Client: My target is the plasmid stabilization system protein ParE: MEVKVLWSDTALGQLEDIYSYYKEKASPTVARKIVKKLIEVSLILESNPMVGVLEPLLKGRVYGKEYRFLVEKNYKIIYCFNANIVEVMAVFDARQNPEKLKALTD

My starting nanobody is: QVQLVESGGGLVQAGGSLRLSCAASGSISSIKAMGWYRQAPGKQRELVAAIDSDGDTDYGDFVKGRFTISRGNAKNTVYLQMNSLSVEDTAVYYCAAGNSRIGWRLPDYWGQGTQVTVSS

A model of the two together, with the target as the first chain:
Amino acid sequence: MEVKVLWSDTALGQLEDIYSYYKEKASPTVARKIVKKLIEVSLILESNPMVGVLEPLLKGRVYGKEYRFLVEKNYKIIYCFNANIVEVMAVFDARQNPEKLKALTD
Amino acid sequence: QVQLVESGGGLVQAGGSLRLSCAASGSISSIKAMGWYRQAPGKQRELVAAIDSDGDTDYGDFVKGRFTISRGNAKNTVYLQMNSLSVEDTAVYYCAAGNSRIGWRLPDYWGQGTQVTVSS
Repeated sequence: MEVKVLWSDTALGQLEDIYSYYKEKASPTVARKIVKKLIEVSLILESNPMVGVLEPLLKGRVYGKEYRFLVEKNYKIIYCFNANIVEVMAVFDARQNPEKLKALTD
Repeated sequence: QVQLVESGGGLVQAGGSLRLSCAASGSISSIKAMGWYRQAPGKQRELVAAIDSDGDTDYGDFVKGRFTISRGNAKNTVYLQMNSLSVEDTAVYYCAAGNSRIGWRLPDYWGQGTQVTVSS
């Protein structure tokens, strides 16, 4: 069964913010490597969409949805899986206030 | 809607060079990045090179300095200069474009592809 991985507008915007941050603070080369790795980690979900850890802060907040996450360095990649589609909902710096994750379900 | 049209593919001897071109048309004002992917038989499609609206470039690891992406003066054309080609470079090369600066990793638009064949 082929699983597709799609990125939400929110998650894409967060990737652009990460790119811009490291481009300014380090270099375009560093920024590209970080963004490349985050995208590559999410592609694991094409073959194993249930591999992520259930996100306890989002449990039961939206009927019929279970939010999971993968970790790459300091980042959590939040996603949900339904009908053979993985949607990446956010790329979140795990050092930030985790209660901000609840905005994904508002 | 955006259309991407590739040209410049063909047959070349190992060690040779090719230059690919891609022209975008349609609703192109929203394009923030353009680039090239390739797909060999039995392999996954992979990034070759990309350039964004700031002129920043990215290359696949296998390129190793052999290929150069450049942008035409208008934002609607990109070129891929491919030097020191080997048989492993044989693939269909696809132009891609995205509406965000990181869209070259997650493209919104694809061309039909142009065949590049490298013979020994």

How does it sit?

Consultant: All structures and outcomes here are computed, and none has been checked by experiment. Numbering runs sequentially along each chain, without an antibody scheme.

The binder's CDR2 is acidic: Asp54 and Asp56 form salt bridges with target Lys23, and Asp58 with target Arg32. In CDR3, Ser100 and Arg101 hydrogen-bond to target Glu16 and Ser20, respectively. Binder Ile102 rests against target Leu15, Tyr19 and Val35, Trp104 against Arg32, Arg105 against Lys36 and Ile39, and Leu106 against Trp7 and Ile39. This design is our first reference.

Client: What does I102V/W104Y/R105L do?

Consultant: It scores far above the start and becomes the reference. Leu105 keeps the packing against target Lys36 and Ile39 without putting a positive charge beside the lysine, which plausibly helps. Val102 gives up target Leu15, and Tyr104 only grazes the surface. Binder Ser100 loses its hydrogen bond, while Asp58 and Arg101 gain salt bridges to target Lys36 and Glu16, respectively. No single substitution can take the credit.

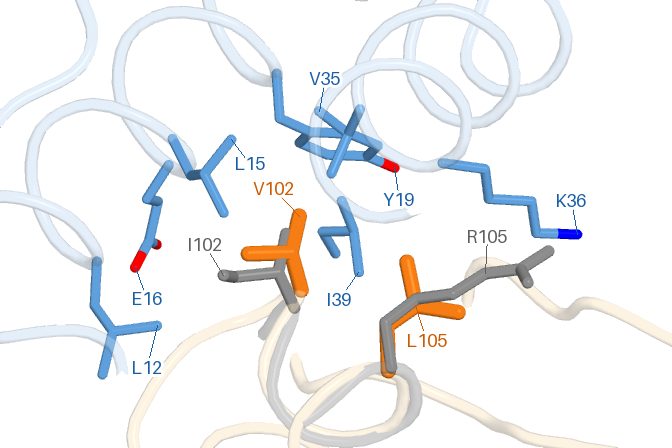
I102V and R105L near target Tyr19, Val35, Lys36 and Ile39, with old side chains gray, new ones orange and target residues blue. Only one of the repeated predictions is pictured each time, with dashes for its possible hydrogen bonds; some don't hold up in repeat predictions, and the text doesn't count them.

Client: And G98A/S100E/R101D?

Consultant: That is predicted to be severely damaging, and no reliable pose emerges. Binder Gly98 has no steady contact, but Ser100 and Arg101 both lie by target Glu16. Two acids there would replace a salt bridge with likely repulsion.

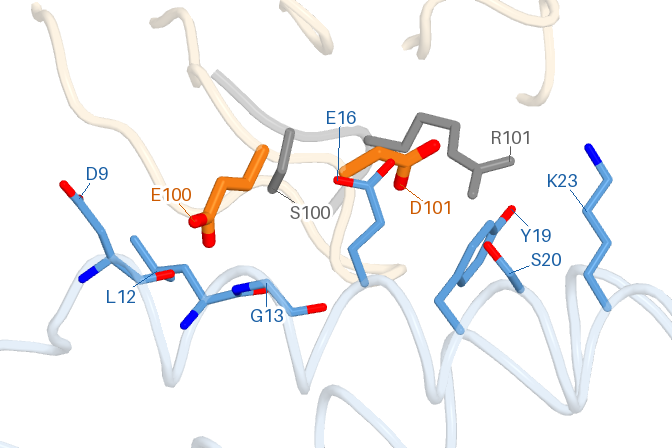
R101D and S100E laid onto the reference pose, near target Glu16, Tyr19 and Ser20.

Client: What about I28T/T57I?

Consultant: It is predicted to be tolerated, scoring about level, so the reference stays. Binder position 28 makes no lasting contact either way. Position 57 bonds to target Arg32 through its backbone, which isoleucine preserves. Binder Arg101 adds a backbone hydrogen bond to target Glu16, with no evident benefit.

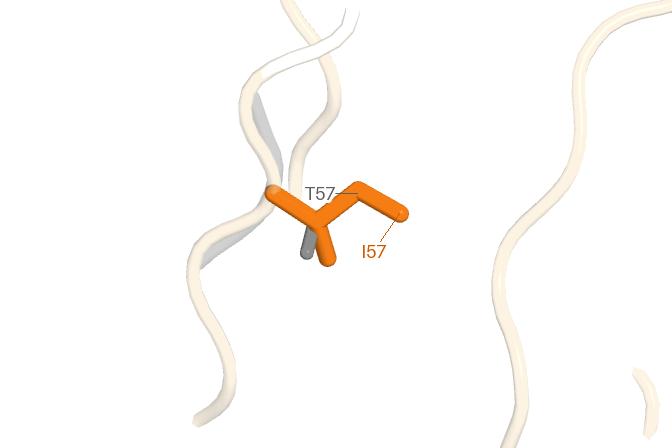
T57I, with no target residue close enough to draw.

Client: How does D52P/T57I/L106W fare?

Consultant: It scores far below the reference, without a trustworthy placement. Tryptophan may be too bulky where binder Leu106 meets target Trp7 and Ile39. Alternatively, proline may distort CDR2, although Asp52 itself only brushes target Tyr19.

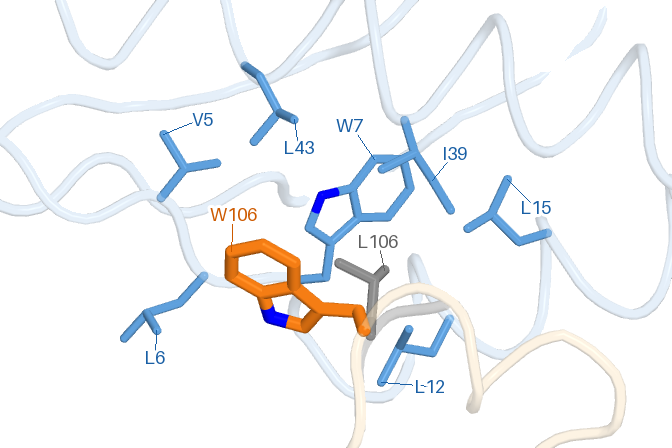
L106W laid onto the reference pose, near target Trp7, Leu12 and Ile39.

Client: What happens with R101E/L105F?

Consultant: The pair is predicted to be very damaging. Glu101 keeps target Tyr19 and makes a backbone hydrogen bond to Glu16, but loses arginine's salt bridge and its bond to Ser20. Phe105 additionally reaches target Val35, yet the pose shifts and binder Asp58 loses target Lys36. The extra packing apparently cannot compensate.

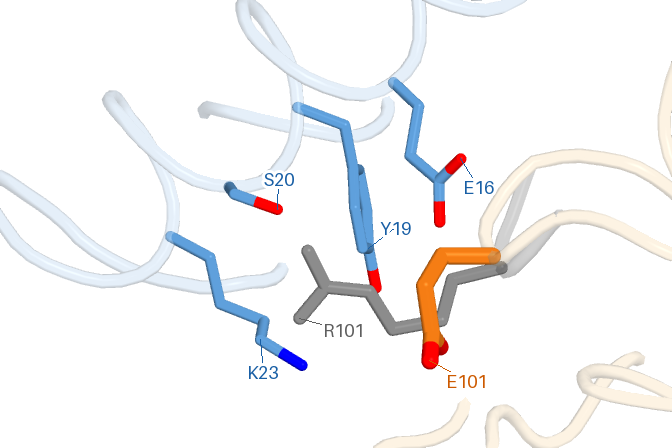
R101E beside target Glu16, Tyr19, Ser20 and Lys23.

Client: And D58W/S100W?

Consultant: This variant scores far below the reference. Trp58 still lies against target Arg32 but cannot form aspartate's salt bridges to Arg32 and Lys36, and Trp100 finds no steady partner. The binder moves, losing the backbone bond from its Thr57. I infer that packing is a poor replacement for charge pairing on this basic patch.

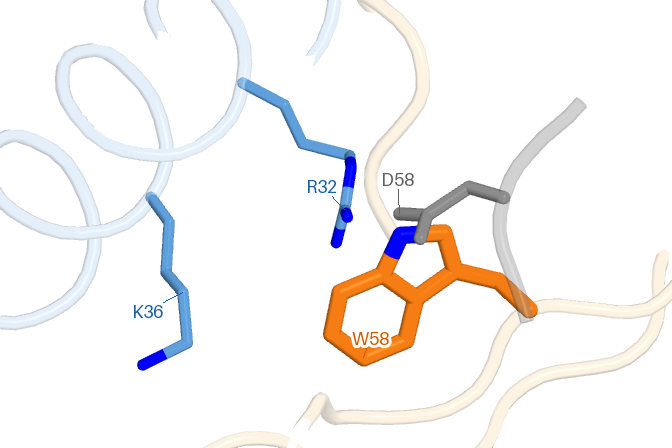
D58W beside target Arg32 and Lys36.

Client: What about D58Y/R101Y?

Consultant: It is predicted to be strongly damaging. With no dependable pose, the new contacts are unknown. Neutral tyrosines do remove the binder charges that pair with target Arg32, Lys36 and Glu16, perhaps loosening both loops at once.

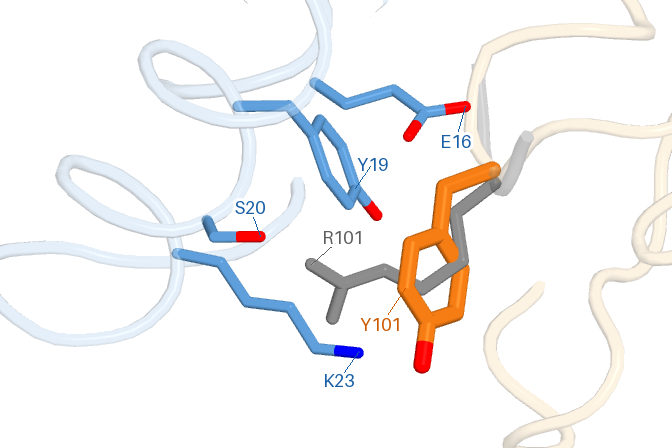
R101Y with target Glu16, Tyr19, Ser20 and Lys23.

Client: How about D52W/D54Q/L106Y?

Consultant: It scores far below the reference and cannot be placed with confidence. Gln54 lacks the charge that pairs with target Lys23, Trp52 adds bulk near target Tyr19, and Tyr106 brings a polar ring to a hydrophobic patch. Any of these could be responsible.

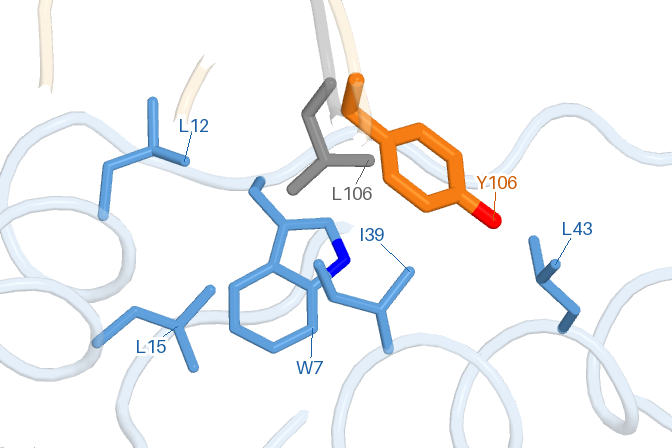
L106Y laid onto the reference pose, near target Trp7, Leu12 and Ile39.

Client: What does R101D/L105F give?

Consultant: Another variant predicted to be very damaging. Asp101 retains target Tyr19 but puts a negative charge beside Glu16, where arginine supplies an attraction. Phe105 spreads onto target Arg32 and Val35, and binder Asp52 gains a salt bridge to target Lys23. Repulsion is a plausible cause, but phenylalanine accompanies both this acid and R101E, so their effects cannot be separated.

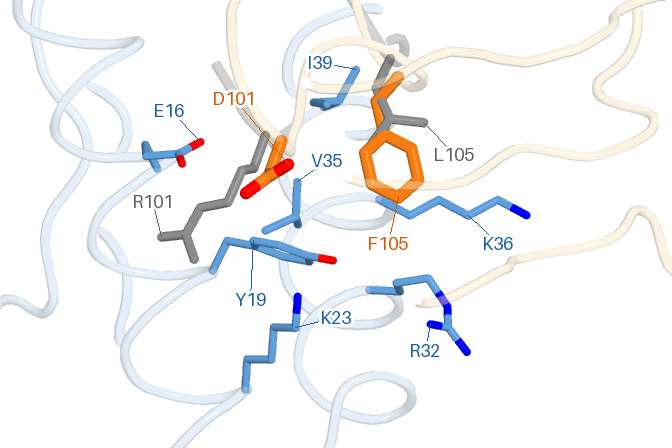
R101D and L105F among target Glu16, Tyr19, Val35, Lys36 and Ile39.

Client: And D56M/L106A?

Consultant: That scores far below the reference, with no convincing pose. Binder Asp56 normally bonds to target Tyr19, pairs with Lys23 and touches Pro28, and methionine cannot reproduce those polar contacts. Ala106 is probably too short to cover target Trp7 and Ile39.

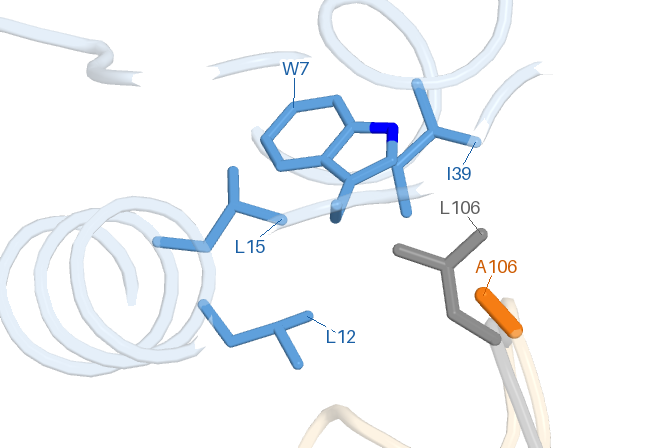
L106A laid onto the reference pose, near target Trp7, Leu12, Leu15 and Ile39.

Client: What about D56G/R101K?

Consultant: These substitutions are predicted to be highly damaging together. Gly56 loses all of aspartate's contacts. Lys101 stays positive but holds only a backbone hydrogen bond to target Glu16, so keeping a charge does not guarantee keeping its contacts. Binder Asp58 also loses its bridge to target Lys36.

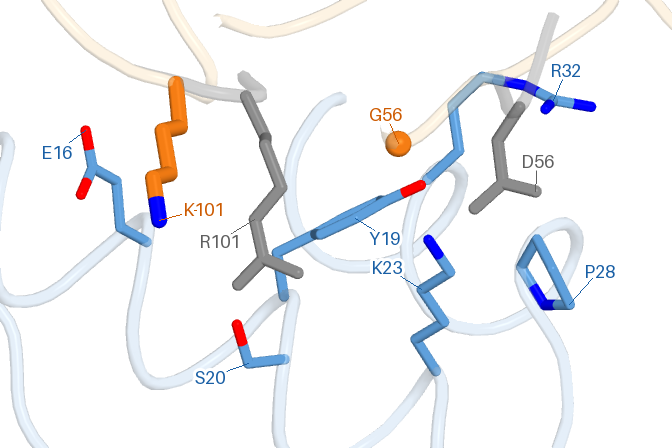
R101K and D56G near target Glu16, Tyr19, Lys23 and Pro28.

Client: How does R101L/Y104W/L105R compare?

Consultant: It scores far below the reference. Leu101 lies against target Glu16 and Tyr19, and Trp104 against Arg32 and Val35. Binder Lys32 and Asp52 gain salt bridges to target Glu16 and Lys23, respectively. However, Arg105 returns a positive charge beside target Lys36, which loses its bridge to binder Asp58. That mirrors the first variant and suggests repulsion, though position 104 changes both times too.

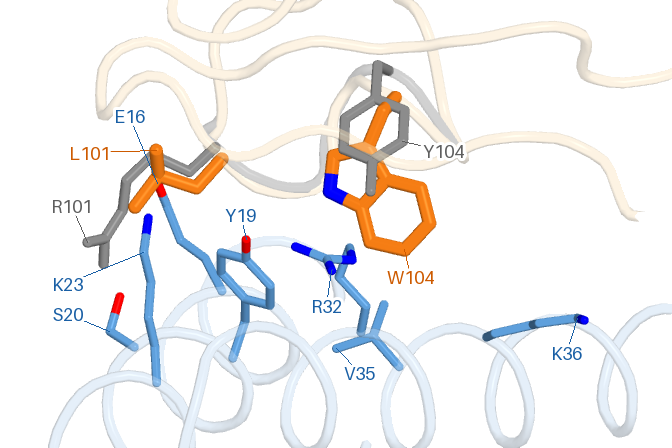
R101L and Y104W near target Glu16, Tyr19, Arg32 and Val35.

Client: And S100E/V102A?

Consultant: It is predicted to be severely damaging, leaving the pose uncertain. Glu100 would bring an acid toward target Glu16, while Ala102 would offer less surface than valine to target Tyr19 and Val35. Both may contribute.

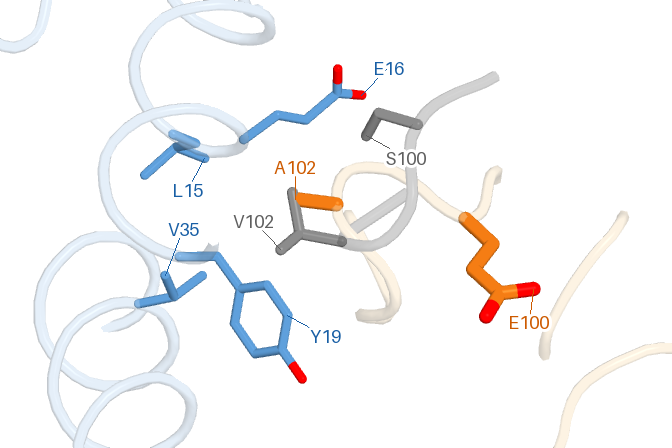
V102A and S100E with target Leu15, Glu16, Tyr19 and Val35.

Client: What about R101L/D108K?

Consultant: This scores above the reference and replaces it. Leu101 keeps the packing against target Glu16 and Tyr19, makes a backbone hydrogen bond to Glu16, and removes a positive charge near Lys23. Binder Lys32 takes over the salt bridge to target Glu16. Position 108 has no steady target contact before or after, so contacts do not explain its role. Since R101L also appears in a damaging combination, its value seems to depend on context.

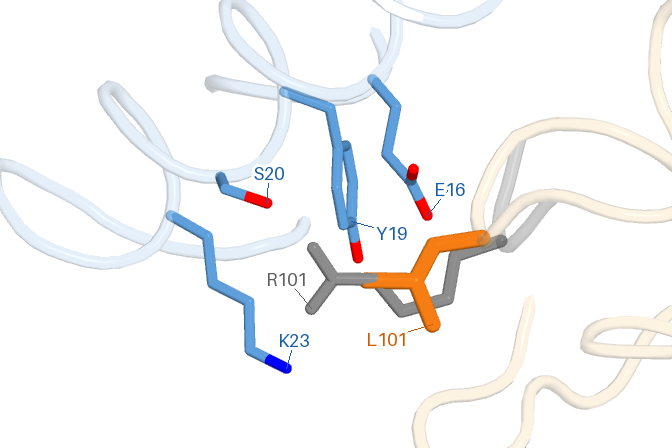
R101L beside target Glu16, Tyr19, Ser20 and Lys23.

Client: What does K32E/V102I do?

Consultant: It is predicted to be tolerated, with no clear change, and is not carried forward. Binder Glu32 loses the bridge to target Glu16, and Leu101 also lets go of that residue. In exchange, binder Ile102 touches it and Ser100 hydrogen-bonds to it. That salt bridge therefore seems replaceable.

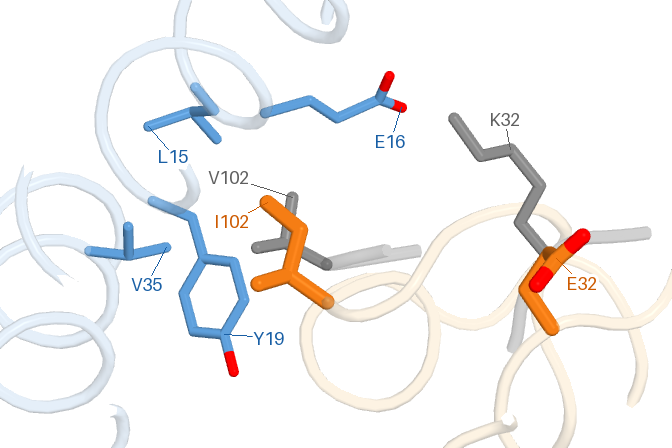
V102I and K32E near target Leu15, Glu16, Tyr19 and Val35.

Client: And D56W/D58E?

Consultant: The variant scores far below the reference. Trp56 trades target Lys23 and Pro28 for packing against Arg32, while Glu58 keeps only the bridge to target Lys36. Binder Asp52 picks up target Arg32, but binder Lys32, Thr57 and Ser100 all lose contacts. Side-chain length may matter here as well as charge.

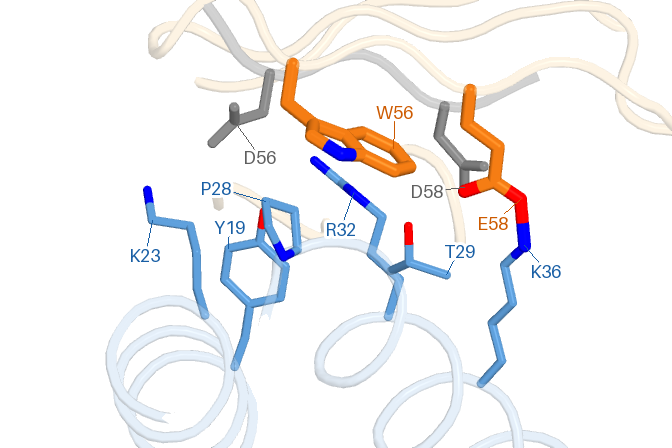
D56W and D58E near target Lys23, Pro28, Arg32 and Lys36.

Client: How about T57I/S100T?

Consultant: It is predicted to be advantageous and becomes the reference. Ile57 retains the backbone bond to target Arg32. Thr100 keeps serine's contact with target Glu16 and also reaches Leu12, plausibly through its extra methyl group. The earlier level result with I28T/T57I points toward Thr100, without isolating it.

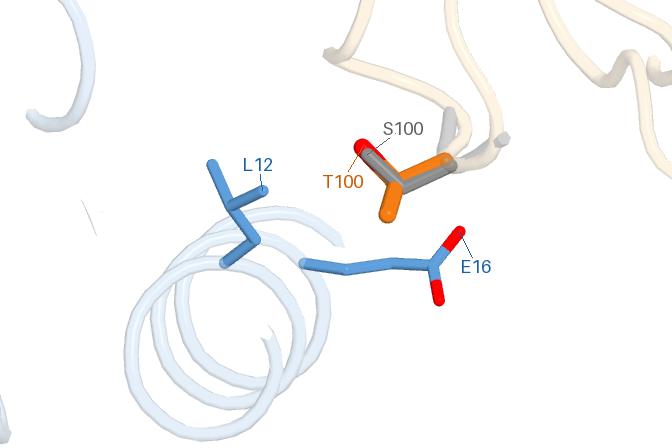
S100T beside target Leu12 and Glu16.

Client: Which design is best overall?

Consultant: That one, carrying T57I/S100T/R101L/I102V/W104Y/R105L/D108K. It scores far above the start, and its interface is predicted with confidence.

Its sequence is: QVQLVESGGGLVQAGGSLRLSCAASGSISSIKAMGWYRQAPGKQRELVAAIDSDGDIDYGDFVKGRFTISRGNAKNTVYLQMNSLSVEDTAVYYCAAGNTLVGYLLPKYWGQGTQVTVSS

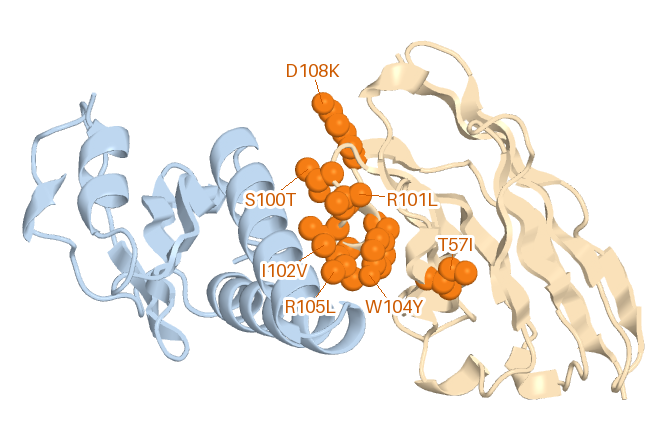
The whole final complex, with the target pale blue, the binder pale orange and side chains that differ from the start as orange spheres.

Client: So what does this target want from a binder?

Consultant: The predictions favor short acids in CDR2: Asp54 and Asp56 facing target Lys23, and Asp58 facing target Arg32 and Lys36. Binder position 57 contributes through its backbone and accepts threonine or isoleucine.

In CDR3, they favor moderately sized, uncharged side chains. Thr100 covers target Leu12 and Glu16, and Leu101 target Glu16 and Tyr19. Valine or isoleucine at 102 fits target Leu15, Tyr19 and Val35. Leu105 lies along target Lys36 and Ile39, and Leu106 against target Trp7, Leu12 and Ile39.

They disfavor combinations that replace those CDR2 aspartates, put acids at binder positions 100 or 101 near target Glu16, or restore Arg105 beside target Lys36. The same goes for alanine at 102 or 106 and aromatic rings at 105 or 106. Every variant changes several residues, so each preference is an inference, but the overall pattern is to keep the acidic loop paired with the basic patch and give the neighboring hydrophobic surface aliphatic side chains that fit.